Mutations in an antibody Fv against a bacterial cupin

The target was a bacterial cupin: MAKLVDQPAQIKTTDHKIINEFIGRANSKTSSVSIALLESPVGWKEPGQVPGFAEYSVVLEGILHVETKTGSFDVNAGQAIIVEKDEWVRYSTPKKWTKYLAVCIPAFSPDKVYQDE

The starting Fv, with VH and VL each numbered sequentially, was: VH: QVQLLESGGKLVKPGGSLRLSCAASGFTFSDYSMIWIRQAPGKGLEWISYIFLYGGTTIYADSLMGRFTISRDNAKNSLYLQMNSLRTEDTAVYYCAREAGVEYGGYKIAVGFDHWGQGTLVTVSS VL: DIVMTQSPLSLPVTPGEPASISCRSSQSYNPNNEFQYLEWYLQKPGQSPQLLIYLASERFSGVPDRFSGSGSGTDFTLKISRVEAEDAGVYYCMQDRFTSLTFGGGTKVEIK

Predicted complex (target, then binder):
Amino acid sequence: MAKLVDQPAQIKTTDHKIINEFIGRANSKTSSVSIALLESPVGWKEPGQVPGFAEYSVVLEGILHVETKTGSFDVNAGQAIIVEKDEWVRYSTPKKWTKYLAVCIPAFSPDKVYQDE
Amino acid sequence: QVQLLESGGKLVKPGGSLRLSCAASGFTFSDYSMIWIRQAPGKGLEWISYIFLYGGTTIYADSLMGRFTISRDNAKNSLYLQMNSLRTEDTAVYYCAREAGVEYGGYKIAVGFDHWGQGTLVTVSS
Amino acid sequence: DIVMTQSPLSLPVTPGEPASISCRSSQSYNPNNEFQYLEWYLQKPGQSPQLLIYLASERFSGVPDRFSGSGSGTDFTLKISRVEAEDAGVYYCMQDRFTSLTFGGGTKVEIK
């Protein structure tokens, strides 16, 4: 059975990352997976976190910087990164405005995230 | 306590230029996005421009693009509006304001403007 | 641009009576999105605007509980359950959902 999701839920955070969630808890009321299109301004950064979900990010434009306990990555347009659940991670876009697709399994929830900085 | 103080408003002739300043105190200025809003005498509020906390990203109302430039200097806790090619319809009180953030649904959501300056009057007249 | 239309333009109110102000958006919000990016401000005579309501229905800190906001989609309402003399001024709604901002034209509340 197919369902059309005709509009995303837009979430505007104070750091001006724009989250357009098509599938997930805020829009389709889906808990098994979330799919969001994100736009992060140049210079955006967030605190480190230890999510209770796996996150799969595909960069469409720009460069997503991903810091882990063992090293860091610049994820360029046309590339993707896998961050397993329960691993410390810190995301930023220090060089360019960046547009990326994020898939979380299970669906993103703020209460499944521990932040320490 | 949070304070915003606009300055620089004065009488200018059409075609002239003017730079407005907004001095911020009582909060960590670099953590906040800032805005300019104006109000012509006896009229409503009109958004002019918006500058992100990251300093490099600016957004302008379509009708004012190209004539006005917003900027900030985080080391001086100051926001600026450079106005060029002024017209009589630019006569207004100009306010600066600070973007508000609230905890909602597990996010810190951007929800308008919680602190405004007292405004500075710009009069454009021959 | 998104147009925000307020009604009425002027609203004389007897102290102690309720007041209701309407704001209509030219483009519909997603009614299923719990984040309805619609704010209400009060500008008292001679003062700068002050934030009353955010996310259509949430009272900002320090705002009396006689103020309430509601609505989704295209139609939003600000209600004052019992108007007091200090509530006189011009009320503005504002949309801020698409990295642009639009104020309504304002509703002047006058105490009779």
């Amino acid at each position: 059975m197919a369902k059309l999701v005709d509009q995303p839920a837009q979430i505007k955070t104070t750091d001006h990352k724009i989250i357009n969630e098509f599938i997930g808890r805020a829009n389709s009321k889906t808990s098994s997976v979330s799919i969001a299109l994100l736009e992060s301004p140049v210079g955006w950064k967030e605190p480190g976190q230890v999510p209770g979900f796996a996150e799969y990010s595909v960069v469409l434009e720009g460069i997503l910087h991903v810091e882990t306990k063992t090293g860091s990555f610049d994820v360029n347009a046309g590339q993707a990164i896998i961050v397993e659940k329960d691993e410390w991670v810190r995301y930023s876009t220090p060089k360019k405005w960046t547009k990326y697709l994020a898939v979380c399994i299970p669906a993103f929830s703020p209460d499944k995230v521990y932040q320490d900085e | 306590q949070v304070q915003l103080l606009e300055s620089g408003g004065k009488l200018v002739k059409p075609g002239g230029s003017l730079r407005l300043s907004c001095a911020a105190s009582g909060f960590t200025f670099s953590d906040y996005s800032m805005i300019w809003i104006r109000q012509a005498p006896g009229k409503g509020l009109e958004w002019i421009s918006y500058i992100f906390l990251y300093g490099g990203t600016t957004i302008y109302a379509d009708s004012l693009m190209g004539r006005f430039t917003i900027s900030r200097d985080n080391a001086k806790n100051s926001l600026y509006l450079q106005m060029n090619s002024l017209r009589t319809e630019d006569t207004a009180v100009y306010y600066c304001a600070r973007e508000a953030g609230v905890e909602y649904g597990g996010y810190k959501i951007a929800v308008g403007f919680d602190h405004w300056g007292q405004g500075t009057l710009v009069t454009v007249s021959s | 641009d998104i147009v925000m239309t307020q009604s009425p333009l002027s609203l004389p109110v007897t102290p102690g009576e309720p007041a209701s102000i309407s704001c209509r958006s030219s483009q519909s919000y997603n009614p299923n999105n719990e984040f309805q990016y619609l704010e209400w401000y009060l500008q008292k005579p001679g003062q700068s605007p002050q934030l009353l309501i955010y996310l259509a229905s949430e009272r900002f800190s320090g705002v009396p509980d006689r103020f309430s906001g509601s609505g989704s989609g295209t139609d939003f309402t600000l209600k004052i359950s019992r108007v007091e003399a200090e509530d006189a001024g011009v009320y503005y709604c504002m949309q801020d959902r698409f990295t642009s901002l639009t104020f309504g034209g304002g509703t002047k509340v006058e105490i009779k």

All structures and outcomes here were predicted computationally, and none was tested by experiment.

The first variant carried VH A110N/VL N30T and was predicted to bind far worse than the starting design, which remained the reference. VH Ala110 had made a main-chain hydrogen bond with target Lys12 and rested against Thr14, while VL Asn30 had touched target Gln7 and bonded to the backbone of Pro8. The variant could not be placed reliably on the target. A larger side chain may have crowded the closely paired backbones at VH 110, but the VL mutation could also have been responsible.

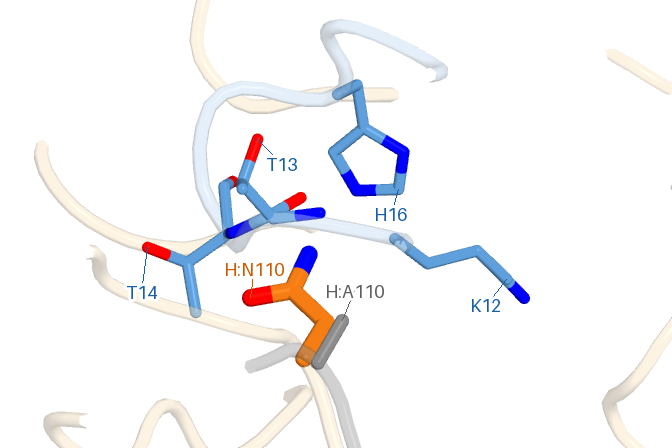
VH A110N overlaid on the reference pose, with the old side chain gray, the new one orange, and target Lys12, Thr13, Thr14 and His16 blue. Here and below, any dashes link polar atoms that lie close in one sampled model; some don't hold up in repeat predictions, and the text doesn't count them.

With VH E99K, the Fv was expected to bind less tightly. VH Glu99, in CDR-H3, had been hydrogen-bonded to target His16, and no dependable pose emerged for the lysine. Reversing the charge near target Lys12 plausibly introduced repulsion.

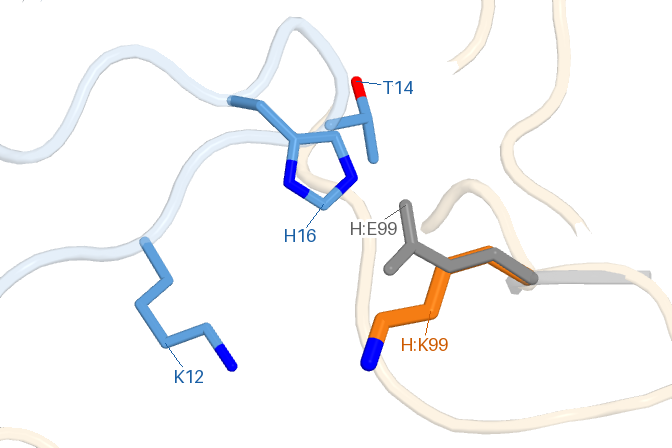
VH E99K overlaid on the reference pose, with target Lys12, Thr14 and His16.

In silico, the affinity of VH F52P was about on par with the reference, and the mutation was not kept. In CDR-H2, the phenylalanine had lain against target His16 and Pro41, whereas proline reached only His16. VH Glu99 also lost its bond to that histidine. New packing in CDR-H3 may have compensated, since VH Tyr104 met target Phe108 and Pro110, and VH Tyr107 met target Thr13.

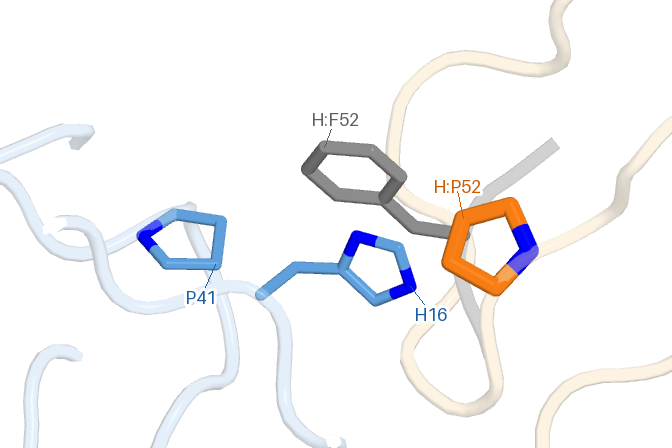
VH F52P beside target His16 and Pro41.

Against the reference, VH T57V/VL Y37H won on predicted affinity. In CDR-L1, VL Tyr37 had stretched across target Gln10, Ile11 and Lys12, bonding to the backbone of Gln10 and Lys12. The smaller histidine kept only the Lys12 interactions. VH 57 stayed peripheral, grazing target Val42 as threonine and His16 as valine.

The surrounding contacts shifted as well. VH Tyr50 moved its hydrogen bond from target His16 to Lys12, and VH Ser33 gained one to the backbone of target Thr14. VH Glu99 lost its bond to target His16, and VH Tyr107 left target Ile11. The gain may have come from better seating along this stretch of the target, though neither mutation was tested alone. This variant became the reference.

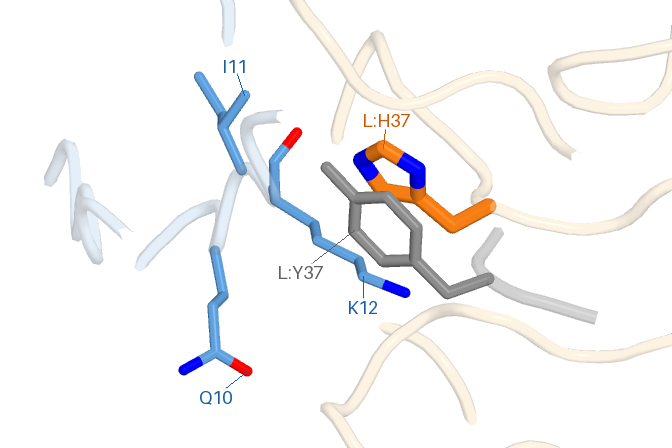
VL Y37H beside target Gln10, Ile11 and Lys12.

When VH L53R/Y104R was introduced, the modelled complex was far weaker. In the reference, VH Leu53 had leaned on target Asp15, and VH Tyr104 on target Phe108 and Pro110. Arginine might in principle have paired with the aspartate, but the variant's pose was too uncertain to tell. Two flexible, charged side chains were probably poor substitutes for the packing of a leucine and an aromatic ring.

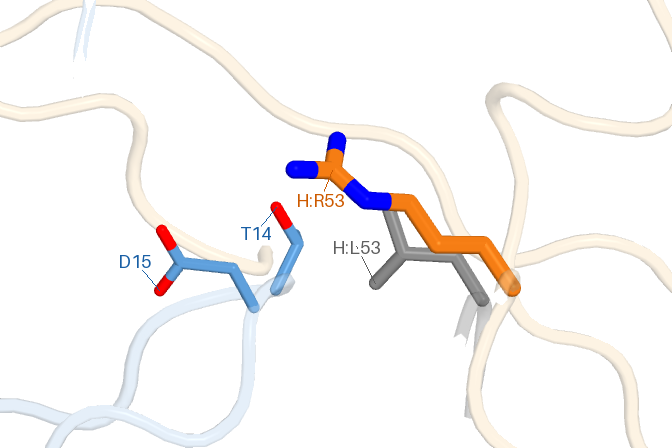
VH L53R overlaid on the reference pose, with target Thr14 and Asp15.

An Fv carrying VH Y54I/VL F98P was predicted to bind the target better. VH Tyr54 had covered target Asp15, Gly43 and Trp44, while the isoleucine made no consistent contact. In CDR-L3, VL Phe98 had bonded through its backbone to target Lys12, and proline instead packed against Gln10 and Lys12.

Nearby, VL Asp96 exchanged its backbone hydrogen bond to target Lys12 for a salt bridge and packing, as VH Tyr50 let go of that lysine. VH Val57 also settled onto target His16. The new charge pair offered a plausible explanation, although the credit could not be divided between the mutations. Both passed into the new reference.

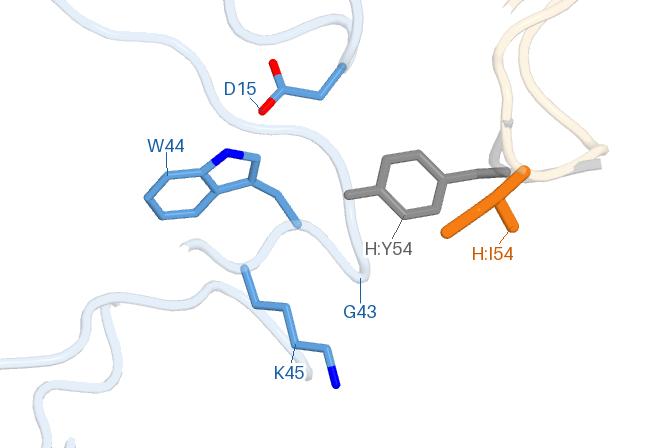
VH Y54I with target Asp15, Gly43, Trp44 and Lys45.

With VH G106P, the binder was expected to bind more tightly. This CDR-H3 glycine had only brushed target Glu46 and Gln115, but the proline ring fitted against Glu46, Gln49, Phe108 and Val113. Elsewhere, VH Tyr50 recovered its hold on target Lys12, and VH Ile54 reached target Asp15. Proline probably helped by covering a partly hydrophobic surface that glycine had left open, and its restricted backbone may also have steadied the loop. Here the gain belonged to a single mutation, and the variant became the reference.

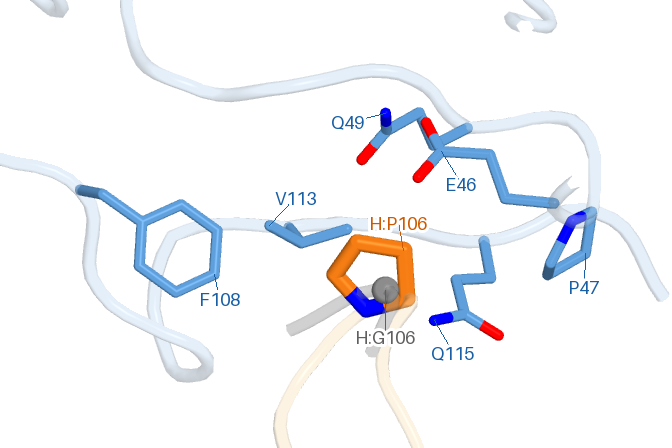
VH G106P with target Glu46, Gln49, Phe108, Val113 and Gln115.

The computed affinity of VH K108H declined relative to the reference. Lysine and histidine both packed against target Thr14 and made the same main-chain hydrogen bond to it, so the contacts did not explain the loss.

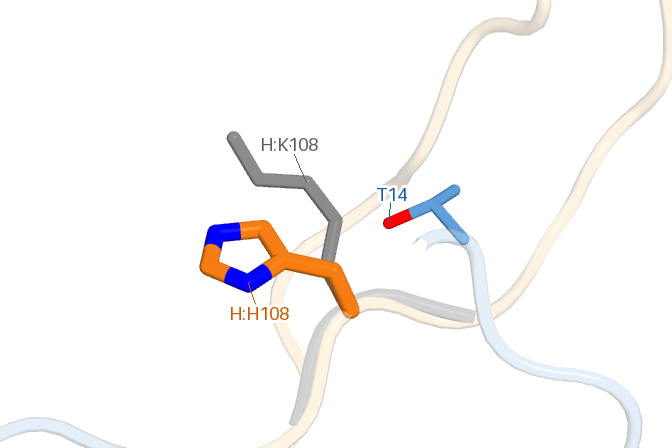
VH K108H beside target Thr14.

Against the reference, VH G56N/I109V lost on predicted affinity. VH Gly56 had made no lasting contact, and asparagine added a hydrogen bond to the backbone of target Val42. VH Val109, one carbon shorter than isoleucine, still touched target Ile11. VH Phe52 picked up target Pro41, but VH Tyr50 came away from target Lys12 and VH Ile54 from target Asp15. CDR-H2 may have traded useful contacts for poorer ones, though thinner packing by the valine could also have contributed.

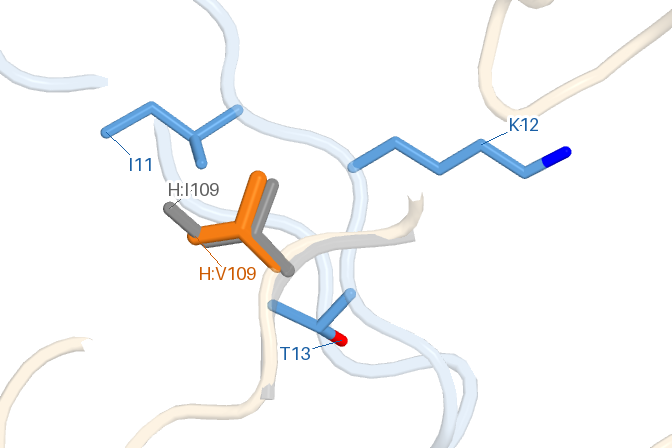
VH I109V beside target Ile11, Lys12 and Thr13.

When VH P106D/VL E34S was introduced, the predicted complex was much weaker. VH Asp106 made a hydrogen bond to target Gln49, but it gave up the proline's contacts with Phe108 and Val113 and put a negative charge next to Glu46. VL Ser34 preserved the glutamate's main-chain bond and packing with target Ala26, and added bonds to that residue's backbone and to Lys29. VH Tyr50 lost its bond to target Lys12, while VH Tyr107 and Ala110 withdrew from target Lys17 and Thr13, respectively. Repulsion and lost packing probably outweighed the extra hydrogen bonds.

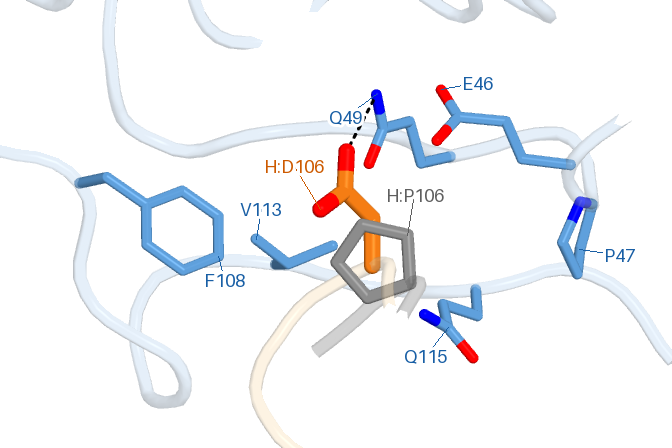
VH P106D with target Glu46, Gln49, Phe108 and Val113.

The VH L53A/P106G variant was predicted to bind far worse. VH Ala53 no longer held the leucine's contact with target Asp15, and VH Gly106 again merely skimmed target Glu46 and Gln115. VH Ile54 also slipped off target Gly43. Removing the proline undid an established gain, so the separate cost of shortening the leucine remained uncertain.

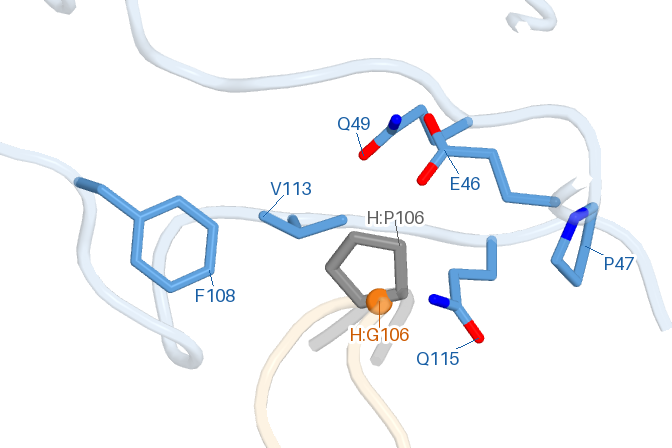
VH P106G with target Glu46, Gln49, Phe108, Val113 and Gln115.

With VH S33Y/VL E34F, the Fv was expected to bind much less tightly. In CDR-H1, VH Ser33 had bonded to the backbone of target Thr14, whereas tyrosine lay against His16. VH Leu53 and Ile54 both lost target Asp15, and the isoleucine lost Gly43 too. VL Phe34 kept the glutamate's contacts with target Ala26. The bulky tyrosine seemed the likelier cause, perhaps by wedging CDR-H2 away from the target, but it was not tested alone.

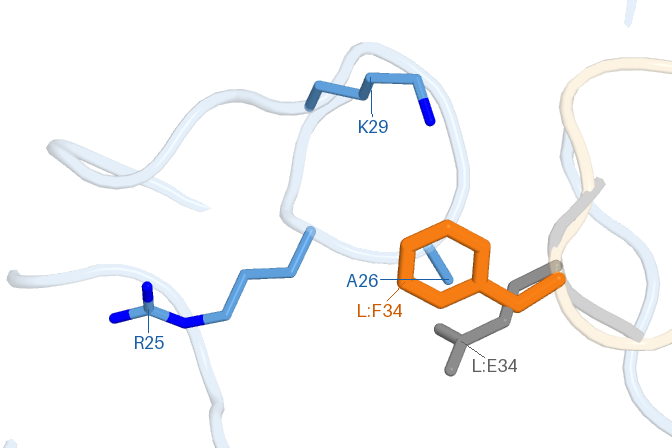
VL E34F beside target Arg25, Ala26 and Lys29.

In silico, the affinity of VH P106S/VL E34F fell below that of the reference. VH Ser106 made only glancing contact with target Glu46, Gln49 and Phe108, while VL Phe34 again held on to target Ala26. VH Tyr50 parted from target Lys12, and VH Leu53 from target Asp15. A cost from the phenylalanine could not be excluded, but serine, like aspartate and glycine, failed to reproduce the proline's packing.

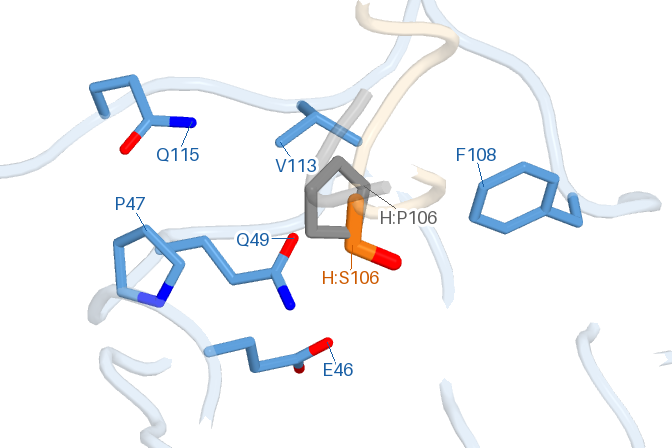
VH P106S with target Glu46, Gln49, Phe108 and Val113.

VH F52Y/K108M lost to the reference on modelled affinity. VH Tyr52 kept the phenylalanine's contact with target His16, added Asp15 and Pro41, and bonded to the backbone of Val42. VH Met108 met target Thr14 just as lysine had. However, VH Tyr50 lost its bond to target Lys12, and VH Ile54 left target Asp15. This resembled the exchange in VH G56N/I109V, suggesting that reaching toward target Val42 carried a price. Replacing VH Lys108 may also have hurt, as it had with histidine.

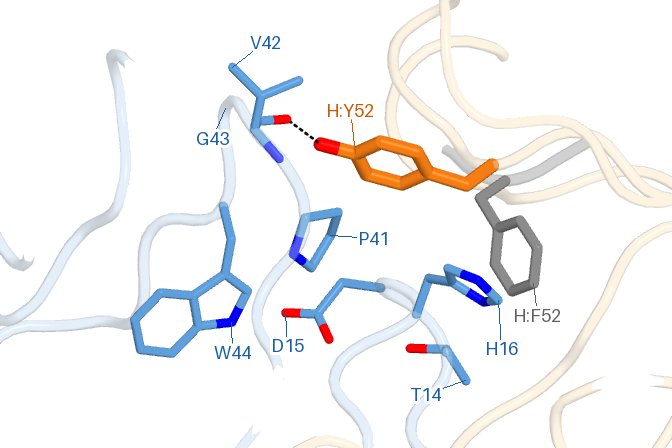
VH F52Y with target Asp15, His16, Pro41 and Val42.

When VH Y107F was introduced, the predicted strength of the complex was essentially no different, and the reference was retained. Both rings packed against target Lys17, Ile19 and Phe108, which suggested that the hydroxyl contributed little.

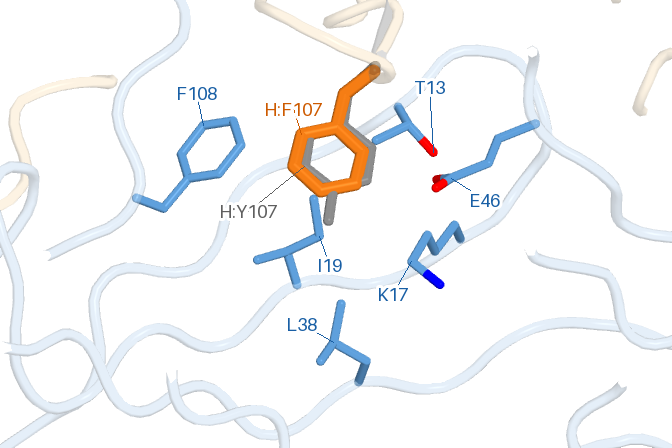
VH Y107F with target Lys17, Ile19 and Phe108.

The best design overall combined VH Y54I/T57V/G106P with VL Y37H/F98P. It was predicted to bind far better than the starting Fv, through a confidently modelled interface, and its sequence was: VH: QVQLLESGGKLVKPGGSLRLSCAASGFTFSDYSMIWIRQAPGKGLEWISYIFLIGGVTIYADSLMGRFTISRDNAKNSLYLQMNSLRTEDTAVYYCAREAGVEYGPYKIAVGFDHWGQGTLVTVSS VL: DIVMTQSPLSLPVTPGEPASISCRSSQSYNPNNEFQHLEWYLQKPGQSPQLLIYLASERFSGVPDRFSGSGSGTDFTLKISRVEAEDAGVYYCMQDRPTSLTFGGGTKVEIK

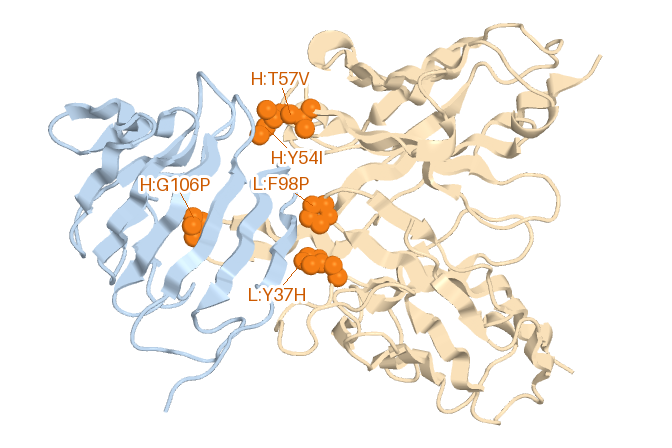
The whole final complex, with the target pale blue, the Fv pale orange and the side chains that differ from the start as orange spheres.

Taken together, the predictions favored a binder that followed the target's backbone from Gln7 to Thr14 and surrounded Lys12. VH Ala110 and Lys108 supplied main-chain hydrogen bonds, supported by polar side chains at VH Ser33 and VL Asn30, Asn33 and His37. In the final model, target Lys12 formed salt bridges with two acidic residues, VH Glu99 and VL Asp96, with VH Tyr50 and VL Pro98 packed alongside.

Around target Phe108, the predictions favored rings: proline at VH 106, the one gain traced to a single mutation, tyrosine at VH 104, and either tyrosine or phenylalanine at VH 107. Hydrophobic side chains at VH 52, 53, 54 and 57 covered target Asp15 and His16, and lysine was best left at VH 108, for reasons the contacts did not reveal.

The predictions argued against a positive charge at VH 99. With less certainty, because the mutations came in pairs, they also disfavored an acid beside target Glu46, glycine or serine at VH 106, larger side chains at VH 33 and 110, and arginines at VH 53 and 104. Extra hydrogen bonds to target Val42 or Lys29 brought no net predicted benefit in variants that lost contacts around Lys12, Asp15 or Phe108.